Tuning a minibinder against a DUF3846 protein

The target is a DUF3846 domain-containing protein from Enterobacterales: MAFLVKADRTTKEVFAEDFPANKGMEGEFDVQDLTNFVGGYLEMVTLRPPLNINGKEYCYMLCDEDGKRKEYPVNYIACEYLVDSHLVGSDFVVGDVVFLERHEIS

The starting design is a 75-residue minibinder: GLEFSENWIEKLDKILNGEKNVTIDAFVDGELVATAVRENSPQHIFFKDSMSKEDRREFFRRLGKAAAAIEAARQ

In silico complex, binder last:
């Protein structure tokens, strides 16, 4: 189960099998569906350490590579999750992001 | 604890509506430790190096909670 965190401050649990580009593998997302969540050129950030949200460990975050240049709004919820271990200095995250478990992308 | 500048919720509403030249300052014990700004360029956040990770998390949490409340009120 992936965790979609939108910059409009909504969050949603999403399942790969609910989307049309799913390859028939249980729980693995197709890149096209992930691109649609984020709305742009995907950047994959490997989360070290993995991020725990509601008892699940997320190993990856996907975001738009050009989000800051496109002036996407700050994603305050994502920043709150990330600030302790994953943001350096005054860095921040903008736009819609999706957190993935290790098995949800290959 | 962490205190925001006067009218910070109104300023956040302006930022969320795309208004430029809006600044929100945050203080700990009267010392300026963080700024969120929207000027004529991409948004910027500045943290003073001494600002703890706990206070930085609270900064994002309070802004995010307020942003969610603003969005809900527009519904």

The site combines a target helix carrying Tyr76, Cys79, Glu80 and Val83 with nearby loops and Arg9 on a strand. The binder's second helix lies against that helix, forming salt bridges with target Arg9 and Asp84, while its third strand meets target Val74 and Phe92. All structures and outcomes here are computed predictions, and none has been checked by experiment.

1. Q: What does swapping Glu71 to Asp in the binder's second helix do? A: Predicted affinity rises, and this variant becomes the current lead. Both acids form a salt bridge with target Arg9, so the contacts alone don't explain the gain. The shorter side chain may hold its charge in place more readily.

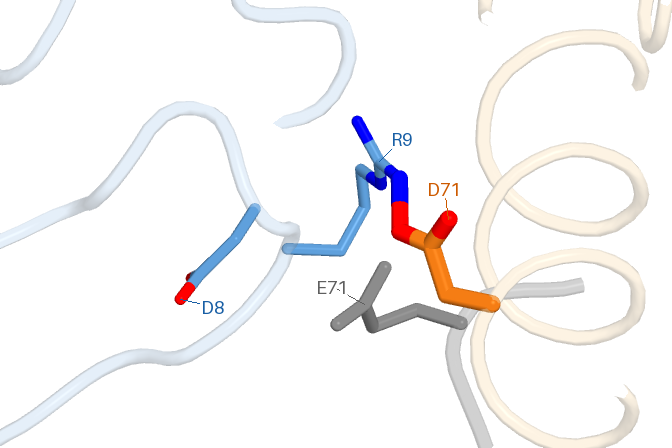
Binder Glu71 to Asp, with the old side chain in gray, the new one in orange, and target Asp8 and Arg9 in blue. These views use one predicted model apiece and draw its polar contacts as dashes; the discussion ignores those that don't recur across predictions.

2. Q: How about Glu10 to Ser in the binder's first helix, with Gln43 to Glu in a loop? A: The modelled interface improves, and both swaps are kept. Position 10 has no steady contact either way. Glu43 still rests on target Val74 and adds packing and a hydrogen bond with target Tyr76, which binder Leu12 now touches too. This plausibly outweighs the lost salt bridge between binder Arg38 and target Glu71, though neither swap is tried alone.

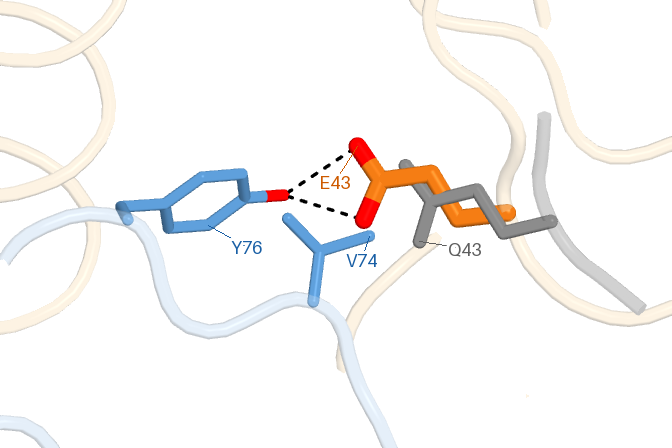
Binder Gln43 to Glu beside target Val74 and Tyr76.

3. Q: What follows from Arg61 to His and Ala67 to Tyr in the binder's second helix? A: The pair comes out behind in the prediction. His61 adds a hydrogen bond to its target neighbour Glu80, and Tyr67 meets target Arg9 and Tyr76 as alanine does. However, binder Leu12, Arg56 and Ala68 lose packing, perhaps because the new rings disturb the fit.

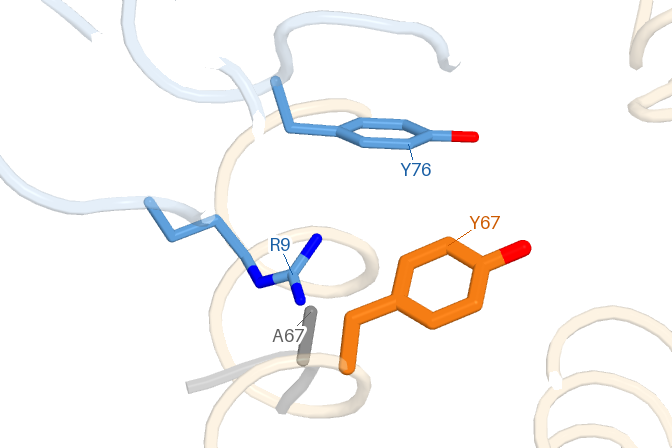
Binder Ala67 to Tyr beside target Arg9 and Tyr76.

4. Q: And Leu63 to Asp in the same binder helix? A: Predicted affinity falls sharply. Asp63 still touches target Tyr76 and even hydrogen-bonds to it, but that tyrosine loses its bond to binder Glu43 and its packing with Leu12. Burying a charge where leucine covers an aromatic ring probably costs more than the new bond returns.

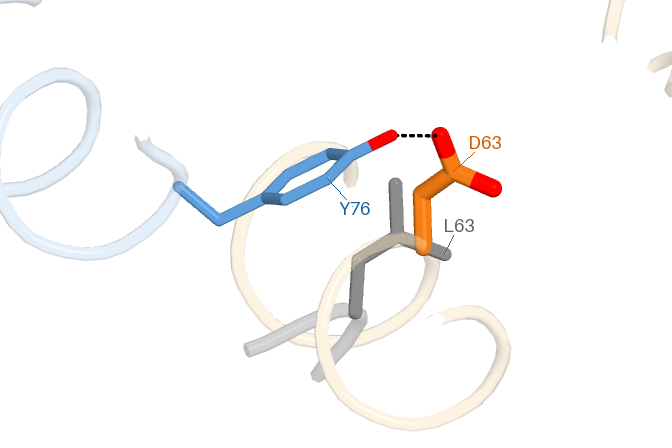
Binder Leu63 to Asp with target Tyr76.

5. Q: What happens with Arg57 to His and Leu63 to Tyr, both in the binder's second helix? A: The modelled interface deteriorates badly, and the binder can no longer be placed reliably. In the current lead, Arg57 pairs with target Asp84 and Leu63 rests on target Tyr76. Lost charge, added bulk or both could be responsible.

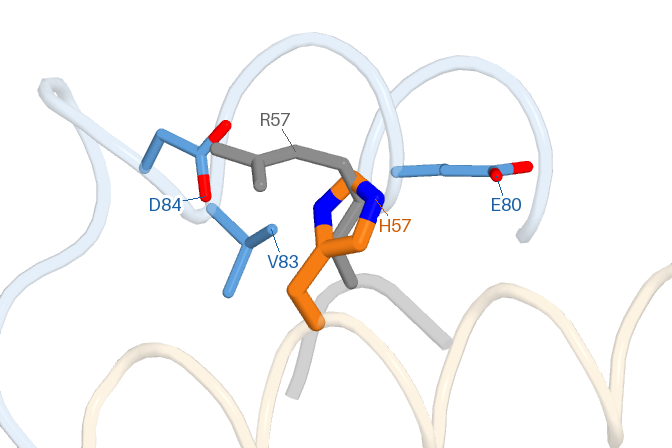
Binder Arg57 to His near target Glu80, Val83 and Asp84.

6. Q: How does that binder helix take Arg57 to Met with Ala67 to Tyr? A: The combination is predicted to be very damaging, and no dependable binding arrangement emerges. Methionine cannot reproduce arginine's salt bridge with target Asp84, and tyrosine may crowd target Arg9 and Tyr76. Their separate effects are unknown.

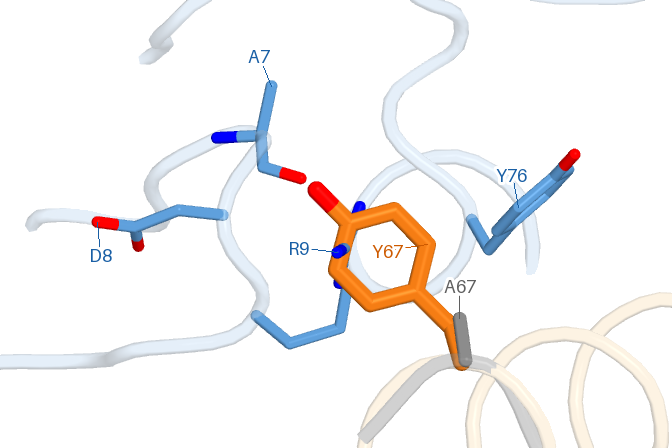
Binder Ala67 to Tyr, with the variant laid onto the earlier design's pose, near target Ala7, Asp8, Arg9 and Tyr76.

7. Q: What about Met51 to Ala in a binder loop, plus Ala69 to Glu in the second helix? A: This variant comes out ahead in the prediction and becomes the current lead. Neither position steadily touches the target before or after, so the contacts leave the gain unexplained.

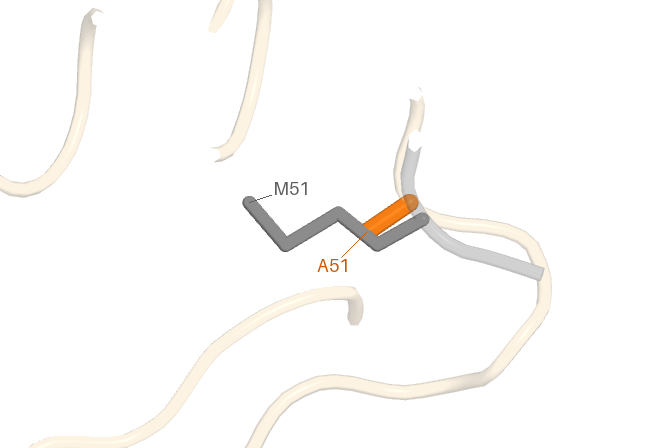
Binder Met51 to Ala, with no target residue close enough to draw.

8. Q: What comes of Lys20 to Asp in a binder loop, with Arg57 to Glu in the second helix? A: Predicted affinity drops steeply. Position 20 stays out of steady contact, but the binder shifts, and position 57 trades target Val83 and Asp84 for His86 and Val88. Repulsion between the new glutamate and target Asp84 is a plausible contributor.

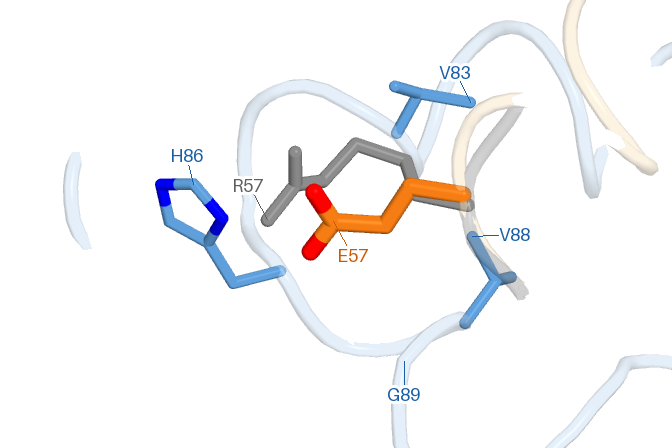
Binder Arg57 to Glu, with the old binder laid onto the new pose, near target Val83, His86, Val88 and Gly89.

9. Q: How does Lys53 to Glu fare in the binder's second helix? A: It lands far behind in the prediction. The side chain leaves target Asp84 for Gly89, the binder moves, and its Arg57 loses the salt bridge to Asp84. This single swap suggests that the acidic edge of the site resists another negative charge.

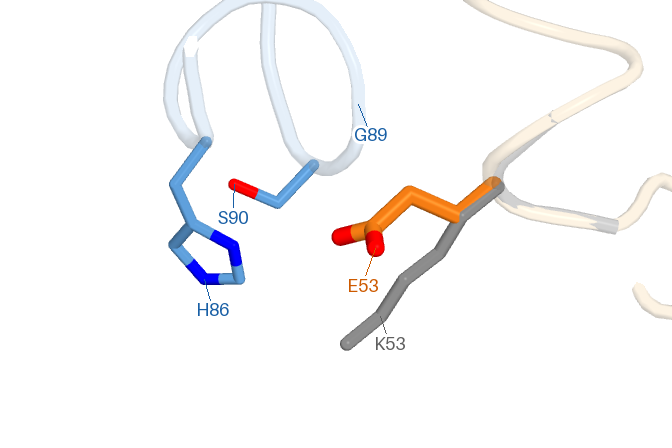
Binder Lys53 to Glu, with the old binder laid onto the new pose, near target His86, Gly89 and Ser90.

10. Q: What if Ile45 to Pro in the binder's third strand accompanies the reversal of Asp71 to Glu? A: The modelled interface deteriorates greatly. The binder shifts, position 45 loses target Phe92, and binder Glu71 touches target Arg9 and Thr10 without a salt bridge. Proline lacks a backbone hydrogen-bond donor and may distort the strand, while the other swap undoes an earlier gain.

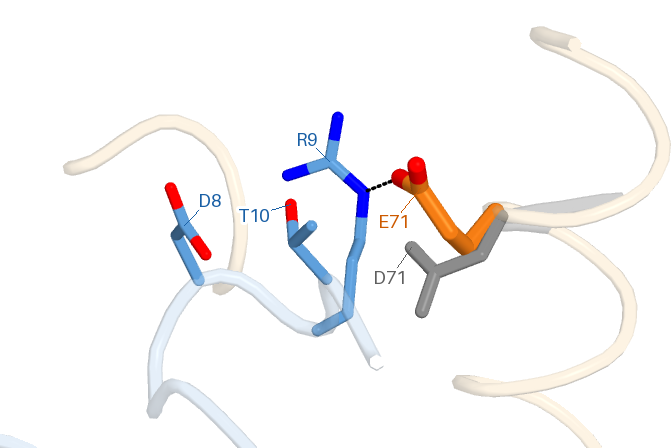
Binder Asp71 to Glu, with the old binder laid onto the new pose, near target Asp8, Arg9 and Thr10.

11. Q: What do Arg56 to Ile and Phe60 to Lys do in the binder's second helix? A: Predicted affinity falls a long way, and the binder's placement becomes uncertain. In the current lead, Phe60 covers target Cys79, Glu80 and Val83, while Arg56 hydrogen-bonds to the backbone of target Gly89. Lysine is probably a poor substitute for the ring, and isoleucine's side chain cannot make that bond.

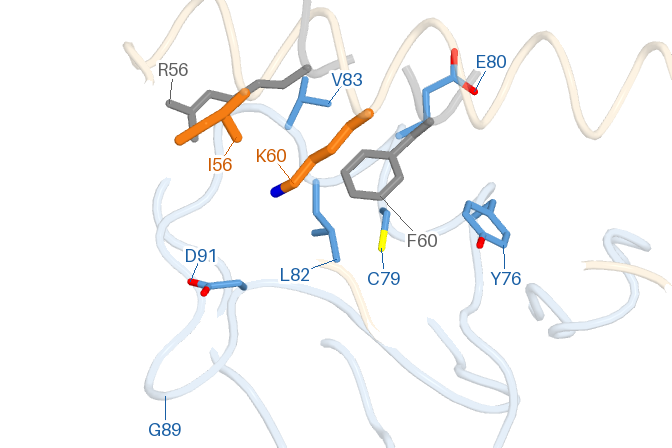
Binder Phe60 to Lys and Arg56 to Ile among target residues including Cys79, Glu80, Val83 and Gly89.

12. Q: How about Phe47 to Tyr in the binder's third strand, with Lys53 to Arg in the second helix? A: Together they are predicted to be damaging. Position 47 exchanges a backbone hydrogen bond with target Ser90 for packing against Asp91. Position 53 moves from target Asp84 to Val83, which binder Phe60 stops touching. Even conservative swaps seem able to unsettle this area.

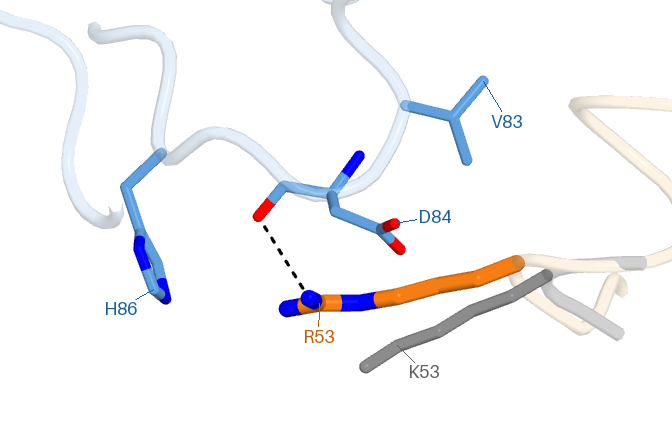
Binder Lys53 to Arg near target Val83, Asp84 and His86.

13. Q: What is the effect of Glu43 to Arg in a binder loop and Arg61 to Gly in the second helix? A: The variant trails far behind in the prediction. Position 43 gives up target Val74 and Tyr76, hydrogen bond included, for Pro73, and Gly61 only grazes target Glu80. Either loss may matter, and glycine could also loosen the helix.

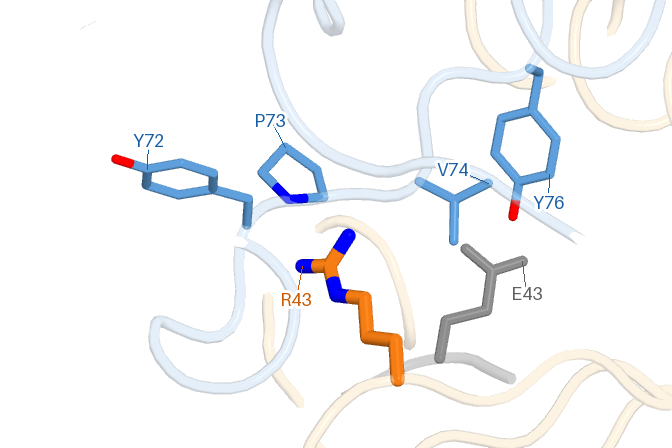
Binder Glu43 to Arg beside target Tyr72, Pro73, Val74 and Tyr76.

14. Q: And Leu12 to Asp in the binder's first helix, paired with Glu43 to Asp in the loop? A: Predicted affinity falls heavily. Asp43 keeps the hydrogen bond to target Tyr76, but neither position now packs against that ring, and position 43 also leaves target Val74. The hydrogen bond alone appears insufficient.

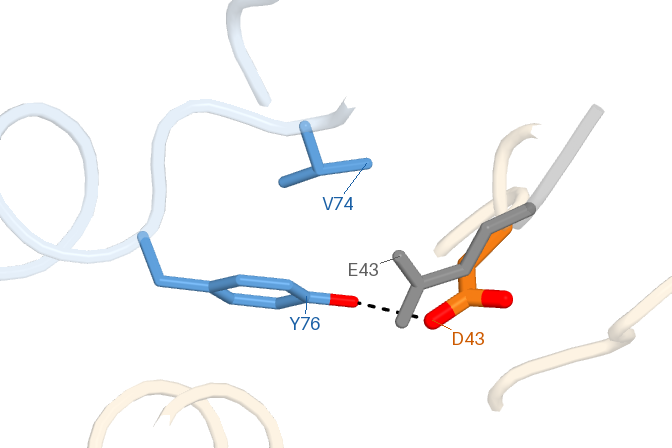
Binder Glu43 to Asp beside target Val74 and Tyr76.

15. Q: What does Ala67 to Val do in the binder's second helix? A: This swap is predicted to be very damaging. Alanine sits against target Arg9 and Tyr76, whereas valine merely brushes target Ala7 and Tyr76. Size alone seems an unlikely cause, since variant 3 suffers less with tyrosine here. Valine's branching next to the backbone may suit this helical position poorly.

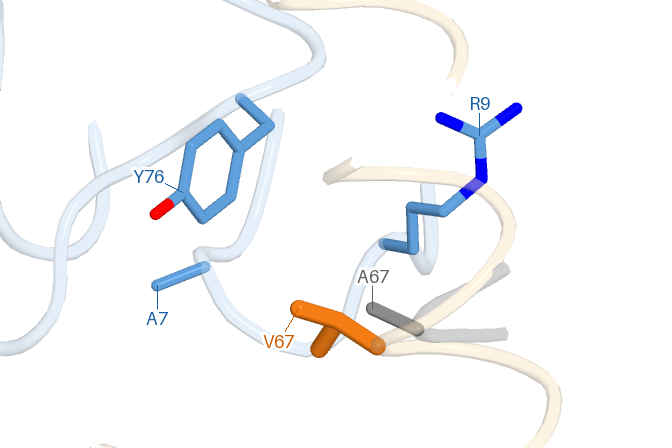
Binder Ala67 to Val near target Ala7, Arg9 and Tyr76.

16. Q: What happens with Ile45 to Val in the binder's third strand and Gly64 to Leu in the second helix? A: The modelled interface deteriorates severely. Val45 keeps target Phe92 and adds Val74. Leu64 presses on target Arg9, Tyr76, Ile77 and Glu80, where glycine makes scant contact. Yet binder Leu12, Arg61 and Ala67 lose packing, so leucine may act as a wedge, although its effect is not isolated.

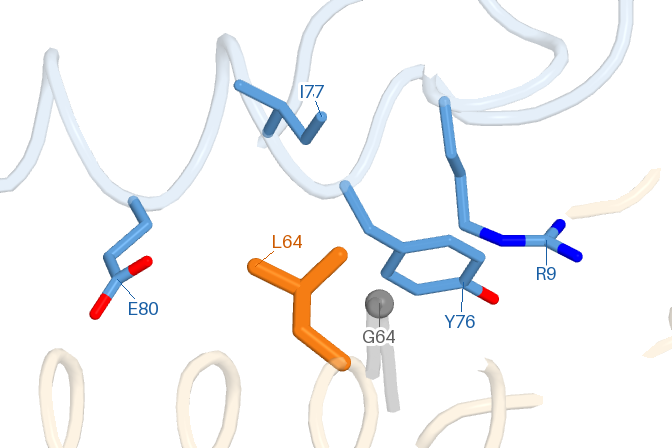
Binder Gly64 to Leu among target Arg9, Tyr76, Ile77 and Glu80.

The best design is variant 7, which carries Glu10 to Ser, Gln43 to Glu, Met51 to Ala, Ala69 to Glu and Glu71 to Asp. It comes out far ahead of the start in the prediction, with a confidently modelled interface.

Its sequence is: GLEFSENWISKLDKILNGEKNVTIDAFVDGELVATAVRENSPEHIFFKDSASKEDRREFFRRLGKAAAEIDAARQ

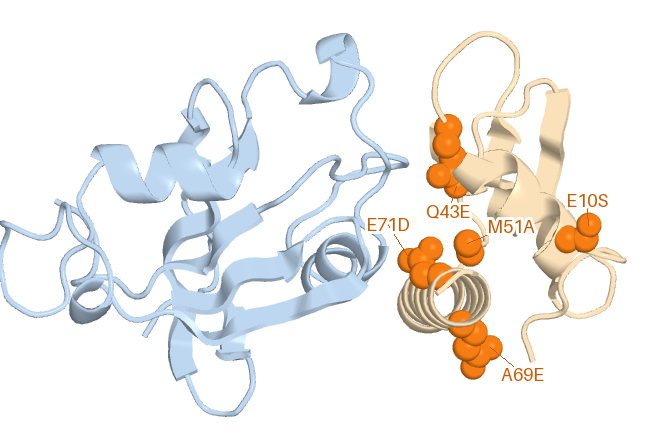
The final complex, with the target in pale blue, the binder in pale orange, and side chains that differ from the start as orange spheres.

For this target, the predictions favor a binder that surrounds target Tyr76 with nonpolar Leu12, Leu63 and Ala67, plus a glutamate at 43 that both packs and hydrogen-bonds. They also favor keeping the binder's aromatic Phe60 over target Cys79, Glu80 and Val83, and its His44 and Ile45 against target Phe92, though much of this evidence comes from paired swaps.

The favored charges complement the site: binder Asp71 faces target Arg9, binder Lys53 and Arg57 face target Asp84, and binder Arg61 lies on target Glu80. In the binder, the predictions argue against acids at 53 or 63 and valine at 67. Less directly, they discourage replacing Arg57, putting proline at 45 or adding bulk at 64.